User: The target is the PRC barrel domain of ribosome maturation factor RimM from Frankia casuarinae.

Target sequence: VEMWWDRDLVGLRAVTTAGMLLGHVTDIIHSPAGDLLAIGGPDGGEHLVPFVRDIVPTVDPPAGRIVVDPPPGL

Starting nanobody, numbered sequentially along the chain: EVQLVESGGGVVQPGRSLRLSCAASGFTFKHYNMHWVRQAPGKGLEWIGNIFFVGIPLYNPSLKSLVTISRDDSTNTLYLQMNSLRAEDTAIYYCARSNSPWVTVSNPIADLDYWGKGTLVTVSS

In silico complex, binder last:
């Protein structure tokens, strides 16, 4: 079972499936409705995405990265 | 053709509650993040919040205690519940569709590609 602490995820590189760097995980926002990843970009921008397999299919802390795969409609 | 049609606006007294609806057509509603944005007279756009296609809501922190966003994918409808309305909540309320899987915190409205015409809410005694 894939279980990660917030401290294991913060700092990971967030990339797209095409290899584009989105930034680094800065926080995980926990709520009863679900979790959001906060991704801080190189320009200081912050992006919030649902932490679900539909949007984040790969979580690889040993490799230092997560993969964000935008859904259809982009 | 993509269409978003807001309804439920009107004149309400301060302290009352109001629920706005947004009927969506022309696209696969359940695959899109949906947003509410408002514009008070003579002011800029103020982002109210988002509901991700997976059903997780995210709100403007300054409005978080006053609003609830929900969606019904079976009827292609987005909702905004507003409570304890104040005169400062007078605005045109817009429904909008995102073309992005995320919300950009510094400018949440930057990725909104289709907008409804808006529905006017006037809070007045």
């Amino acid at each position: 079972v894939e279980m990660w602490w917030d401290r294991d995820l913060v700092g990971l590189r967030a990339v797209t499936t095409a290899g584009m760097l989105l930034g680094h995980v800065t926080d995980i926002i926990h709520s009863p409705a679900g979790d959001l990843l906060a991704i801080g970009g190189p320009d200081g921008g912050e992006h919030l995405v649902p932490f679900v397999r539909d949007i984040v299919p790969t979580v690889d802390p040993p490799a230092g990265r997560i993969v964000v795969d935008p859904p259809p409609g982009l | 053709e993509v269409q978003l049609v807001e309804s439920g606006g009107g004149v309400v007294q301060p302290g009352r509650s109001l629920r706005l609806s947004c009927a969506a057509s022309g696209f696969t509603f359940k695959h899109y993040n949906m947003h509410w944005v408002r514009q008070a007279p003579g002011k800029g756009l103020e982002w109210i919040g988002n509901i991700f296609f997976v059903g997780i809501p995210l709100y403007n922190p300054s409005l978080k205690s006053l609003v609830t966003i929900s969606r019904d994918d079976s009827t292609n409808t987005l909702y905004l519940q507003m409570n304890s309305l104040r005169a400062e909540d007078t605005a045109i309320y817009y429904c909008a569709r995102s073309n992005s899987p995320w919300v950009t915190v510094s400018n949440p409205i930057a990725d909104l590609d289709y907008w409804g015409k808006g529905t006017l809410v006037t809070v007045s005694s």

Every structure and binding outcome here comes from prediction, and nothing is measured.

The first round is H31F in CDR1, where the binder's His31 only grazes target Pro72. Would ordering it be expected to give me a better binder?

Expert: No, an equivalent one is predicted. Phe31 brushes target Pro71 instead, so neither ring seems to engage enough surface to matter. The starting design remains the template, the best design so far on which each round builds.

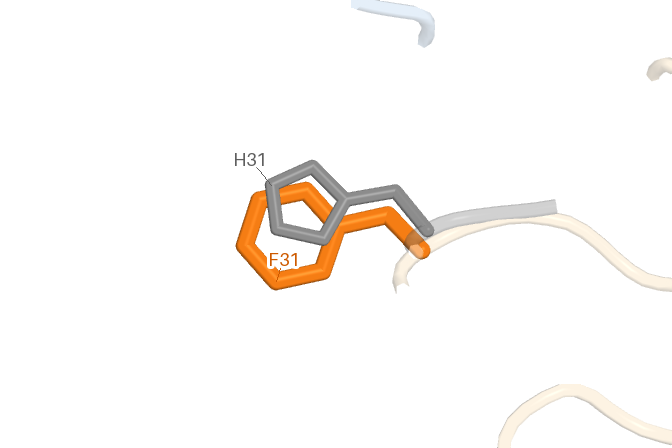
H31F, with the old side chain gray and the new one orange; target residues, otherwise blue, are too distant to be drawn. In every panel, a dashed line is a polar contact in that particular model; some don't hold up in repeat predictions, and the text doesn't count them.

User: In CDR2, the binder's Leu58 rests against target Leu48. What verdict would you give L58G?

Expert: Unfavourable; predicted binding goes down. Gly58 loses that contact and only skims target Leu36. Binder Phe52 picks up target Leu48 and binder Trp102 reaches target Pro70, but these apparently cannot make up for the missing hydrophobic side chain. Leu58 stays.

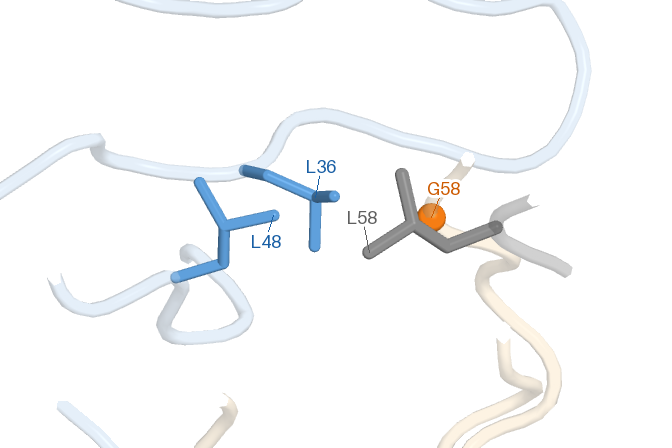
L58G beside target Leu36 and Leu48.

User: Assume S100L is introduced in CDR3, where Ser100 has marginal contact with target Leu74. Is binding predicted to drop?

Expert: No, it's predicted to stay level. Leu100 hardly reaches target Pro71. Nearby, binder Trp102 gains target Val68 while binder Pro101 loses target Leu74, which may amount to an even trade. The template is unchanged.

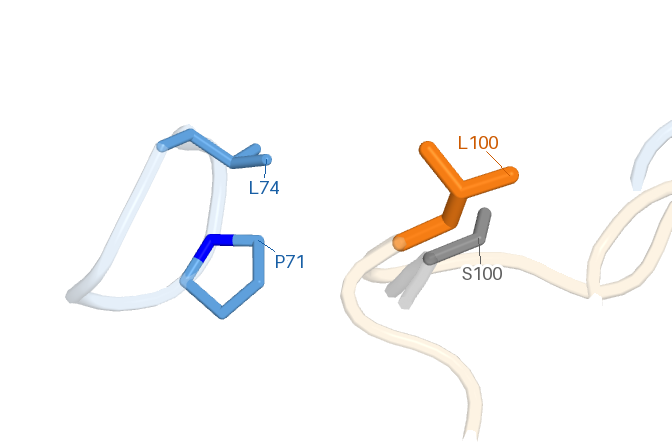
S100L with target Pro71 and Leu74.

User: Next come P101F, W102F and T104L together. Binder Pro101 touches target Pro70 and Leu74, Trp102 lies against target Leu22, His47 and Val49, and Thr104 both touches and hydrogen-bonds to target His47. Would the set be a gain or a loss?

Expert: A predicted gain, and all three enter the template. Phe101 spreads across target Leu22, Val49, Val68, Pro70 and Pro71. Phe102 keeps only target His47, and Leu104 gives up the hydrogen bond while lying against target Gly45 and His47. Binder Tyr32 also meets target Leu74. Fuller coverage of a hydrophobic patch is a plausible reason, but this round cannot assign credit to any one substitution.

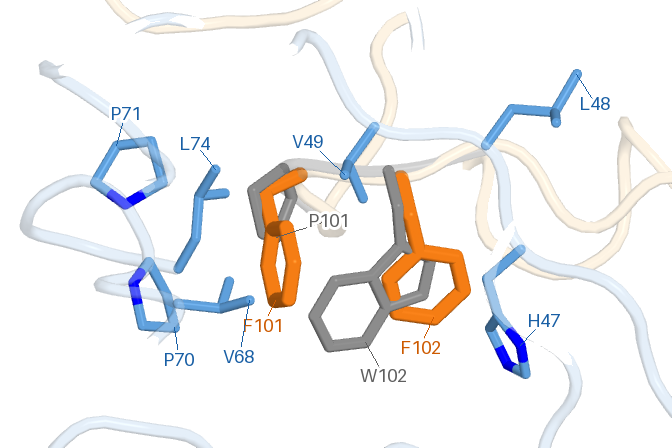
P101F and W102F among target His47, Val49, Val68, Pro70 and Pro71.

User: Suppose F102M is present, replacing the binder ring that touches only target His47. Would this become a poorer binder?

Expert: No, a better one is predicted. Met102 keeps target His47 and adds Val49. Its flexible, unbranched side chain probably follows this surface more closely than a rigid ring can. Met102 is carried forward.

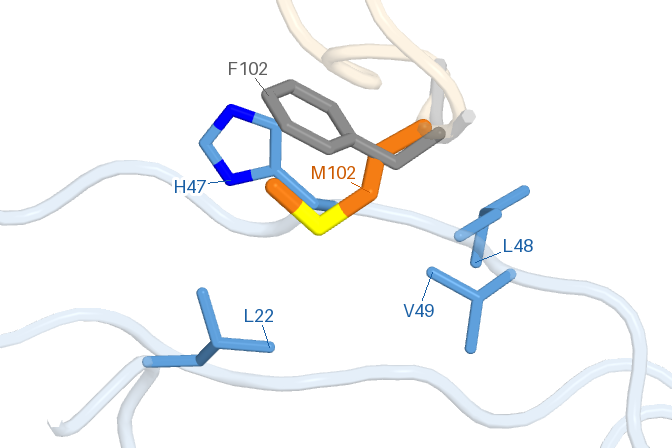
F102M with target Leu22, His47, Leu48 and Val49.

User: The binder's Phe101 now sits against target Val49, Val68, Pro70 and Pro71. Would ordering F101I give me a better binder than I have now?

Expert: No, a far worse one, according to the prediction. Ile101 contacts target Pro70, Pro71 and Leu74 but misses both valines. The shorter, branched side chain seems to stay on the target's loop without reaching the strands. New hydrogen bonds from binder His31 and Tyr32 to the backbone of target Pro72 and Gly73, respectively, do not compensate. Phe101 stays.

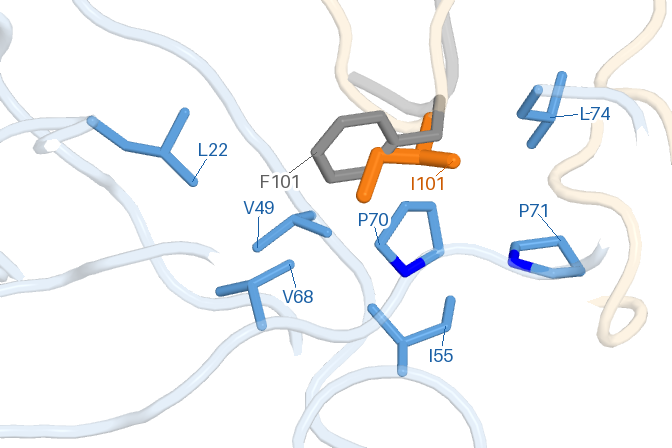
F101I amid target Val49, Val68, Pro70, Pro71 and Leu74.

User: What is your verdict on M102W, given that binder Met102 touches target His47 and Val49?

Expert: Unfavourable; modelled binding goes down. Trp102 retains only target His47, just as phenylalanine does. In this template, adaptable shape appears to count for more than aromatic bulk, so Met102 is kept.

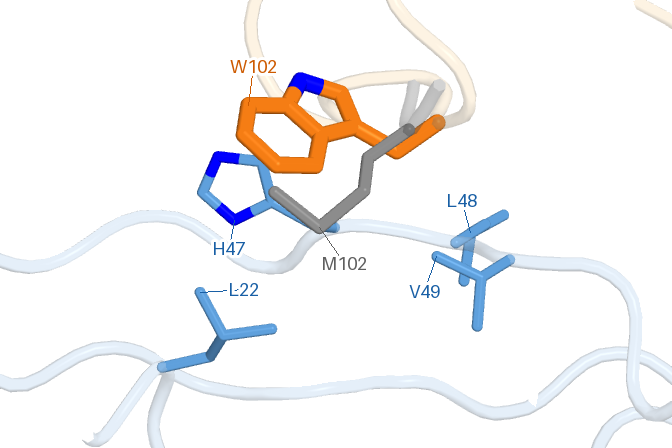
M102W beside target Leu22, His47, Leu48 and Val49.

User: Back in CDR2, Ile56 lies on target Ala33, Gly34 and Leu36. If I56F is introduced, is binding predicted to drop?

Expert: No, it's predicted to rise. Phe56 holds those contacts and extends to target Asp35 and Pro50. Elsewhere, binder Phe52 gains target Val49, binder Val54 gains target Ile55, and binder Met102 gains target Leu22. The broad ring likely bridges neighbouring stretches of the target and helps the whole interface settle. Phe56 joins the template.

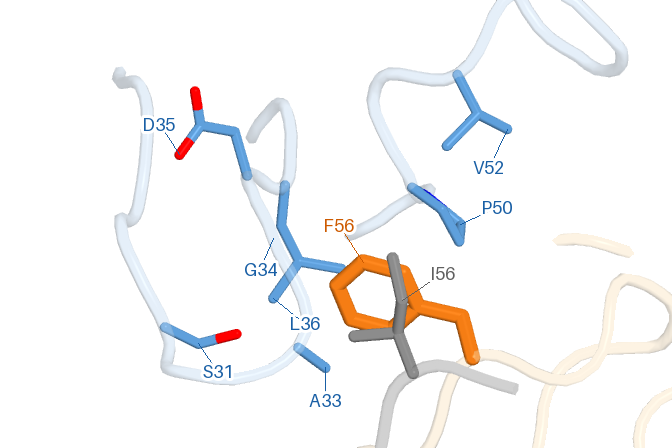
I56F with target Ala33, Gly34, Asp35, Leu36 and Pro50.

User: Would H31V, M102H and V105L together be a gain or a loss? Binder His31 now leans on target Pro72, and Met102 on target Leu22, His47 and Val49. Binder Val105 touches target Glu46 and Leu48, with a backbone hydrogen bond to Glu46.

Expert: A large predicted loss. Val31 only grazes target Pro71, and His102 keeps just target His47. Leu105 retains the hydrogen bond and target Leu48 but no longer nestles against Glu46. Binder Phe52 also loses target Leu48 and Val49, and binder Pro57 loses target Ala33. A polar histidine may suit the hydrophobic patch poorly, though any of the three could be responsible. None is adopted.

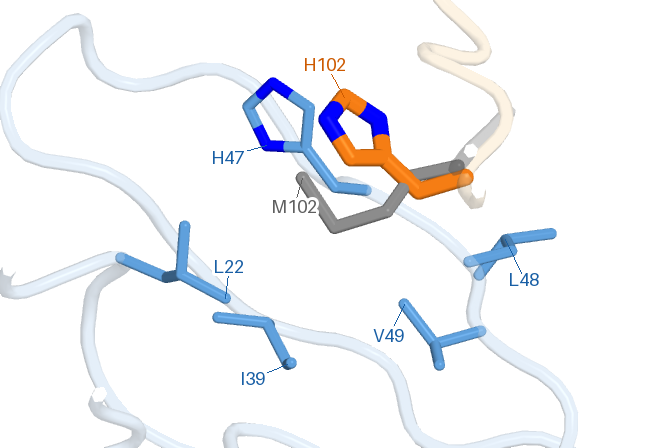
M102H near target Leu22, Ile39, His47, Leu48 and Val49.

User: The binder's Val54 contacts target Pro50 and Ile55. With V54T present, would it become a poorer binder?

Expert: Yes, a much poorer one is predicted. Thr54 keeps target Pro50 but loses Ile55, while binder Phe56 comes off target Pro50 and binder Pro57 off target Ala33. Threonine is nearly the same shape as valine, so the likely cost is placing a hydroxyl against a nonpolar surface. The template keeps Val54.

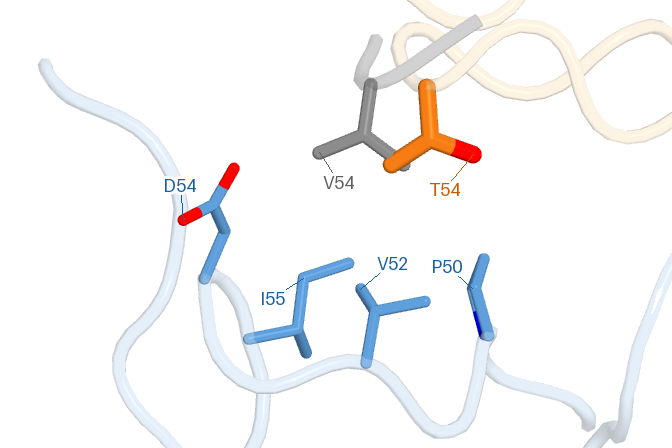
V54T with target Pro50, Val52, Asp54 and Ile55.

User: Binder Leu58 still rests on target Leu48. Would ordering L58V get me a better binder?

Expert: No, it's expected to be worse. Val58 touches target Leu36 instead of Leu48, and binder Pro57 loses target Ala33. Together with the glycine result, this suggests that the position needs leucine's reach, and that being hydrophobic is not enough. Leu58 is retained.

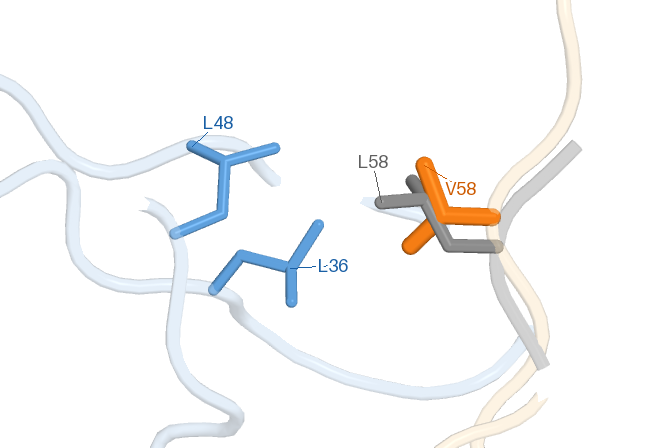
L58V beside target Leu36 and Leu48.

User: What verdict would you give F52Y, P57A and M102I combined? Binder Phe52 covers target Leu36, Leu48, Val49 and Pro50, Pro57 touches target Ala33, and Met102 meets target Leu22, His47 and Val49.

Expert: Strongly unfavourable; predicted binding falls sharply. This variant cannot be placed reliably on the target, so there are no trustworthy contacts to explain the fall or single out a substitution. The template stands.

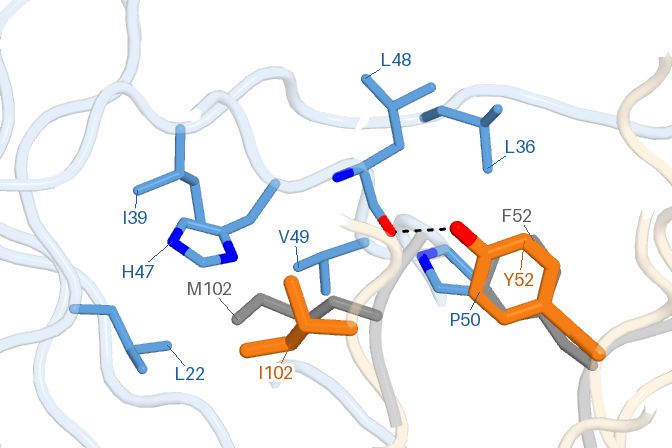
M102I and F52Y with target Leu22, Leu36, His47, Leu48, Val49 and Pro50.

User: Assume P57Y replaces the binder proline that touches target Ala33. Is binding predicted to drop?

Expert: Yes, it's predicted to drop. Tyr57 still touches target Ala33, but other contacts rearrange. Binder Phe56, Leu58 and Phe101 gain target Val52, Leu36 and Ile55, respectively, while binder Phe52 loses target Leu48 and Val49. Proline's rigidity may hold CDR2 in a shape that seats Phe52 well. Pro57 stays.

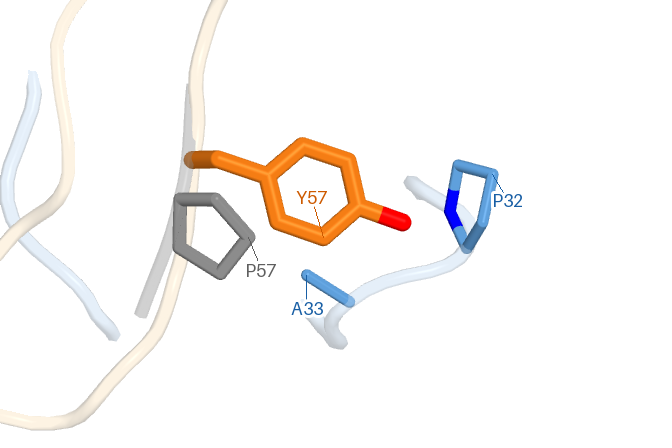
P57Y next to target Pro32 and Ala33.

User: Would F52Y alone be a gain or a loss? The binder's Phe52 lies across target Leu36, Leu48, Val49 and Pro50.

Expert: Neither one, by prediction. Tyr52 preserves those contacts and adds a hydrogen bond to the backbone of target Leu48, while binder Leu58 loses its contact with that residue. The effects may cancel. This also suggests that the earlier triple's decline involves P57A, M102I or the combination. The template keeps Phe52.

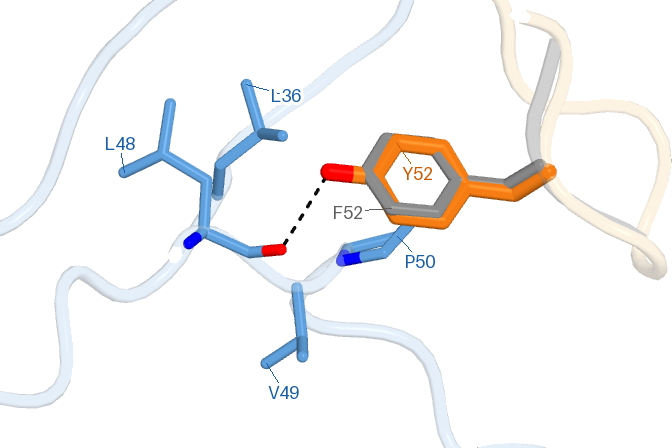
F52Y against target Leu36, Leu48, Val49 and Pro50.

User: Binder Phe56 spans target Ala33, Gly34, Asp35, Leu36 and Pro50. Suppose F56D is present. Would the binder be poorer?

Expert: Yes, far poorer in the prediction. Asp56 touches only target Ala33. Binder Phe52, Val54 and Pro57 also lose target Val49, Pro50 and Ala33, respectively. Removing the ring probably strips away useful nonpolar contact, and a negative charge near target Asp35 may add to the penalty. Phe56 remains.

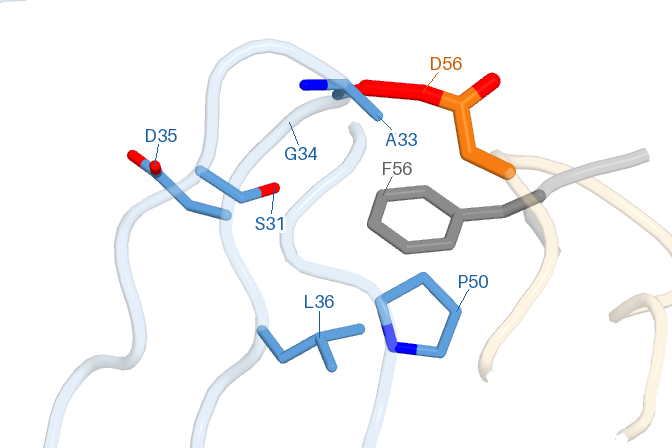
F56D with target Ala33, Gly34, Asp35, Leu36 and Pro50.

User: Asp111 in the binder's CDR3 makes no consistent contact with the target. Would ordering D111Y give me a better binder?

Expert: No, a far worse one is predicted. Tyr111 has no lasting target contact either, yet the binder shifts position and its Met102 loses target Leu22. Direct contacts don't explain so large a drop; Asp111 might support the shape of CDR3. The substitution is not kept.

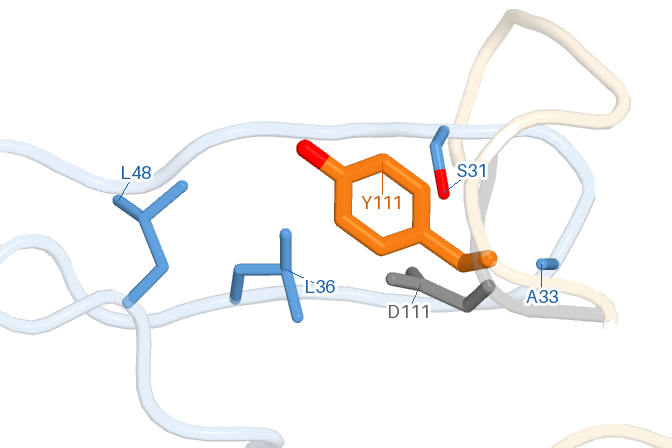
D111Y, with the old binder overlaid on the new pose, and target Ser31, Ala33, Leu36 and Leu48.

User: Which design comes out best overall?

Expert: The template carrying I56F, P101F, W102M and T104L, with position 102 reached by way of phenylalanine. It is predicted to bind far better than the starting nanobody, and its interface is modelled with confidence.

Final sequence: EVQLVESGGGVVQPGRSLRLSCAASGFTFKHYNMHWVRQAPGKGLEWIGNIFFVGFPLYNPSLKSLVTISRDDSTNTLYLQMNSLRAEDTAIYYCARSNSFMVLVSNPIADLDYWGKGTLVTVSS

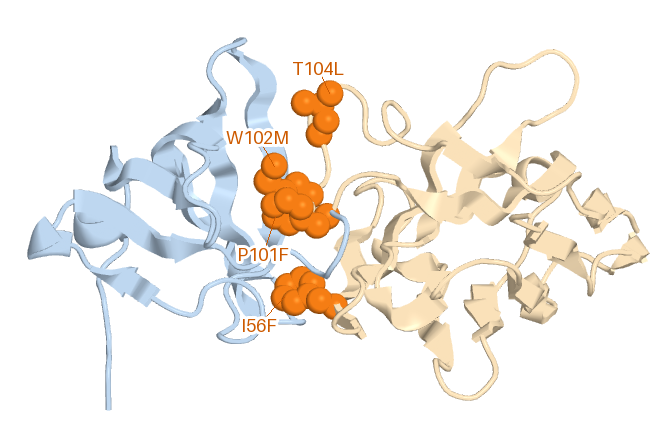
The whole final complex, with the target pale blue, the binder pale orange and the side chains that differ from the start as orange spheres.

User: What does this target want from a binder?

Expert: The predictions favour closely fitted hydrophobic side chains from CDR2 and CDR3, gathered around the target strand from Gly45 to Pro50.

In CDR2, they favour an aromatic ring at 52, either phenylalanine or tyrosine, over target Leu36 and Leu48 through Pro50. They also favour nonpolar Val54 against target Pro50 and Ile55, broad Phe56 reaching from target Ala33 to Pro50, proline at 57, and a leucine at 58 long enough to meet target Leu48.

In CDR3, they favour Phe101 reaching target Val49 and Val68, and flexible Met102 across target Leu22, His47 and Val49. The best design also keeps backbone hydrogen bonds from binder Val103 and Val105 to target Leu48 and Glu46. Its Leu104 lies on target Gly45 and His47, though that substitution's separate value is untested.

The predictions argue against polarity at binder position 54, a negative charge at 56, shorter side chains at 58 or 101, tyrosine at 57, and bulky rings at 102. Larger hydrophobic residues at the peripheral positions 31 and 100 bring no predicted benefit, and Asp111 is best retained even without a direct target contact.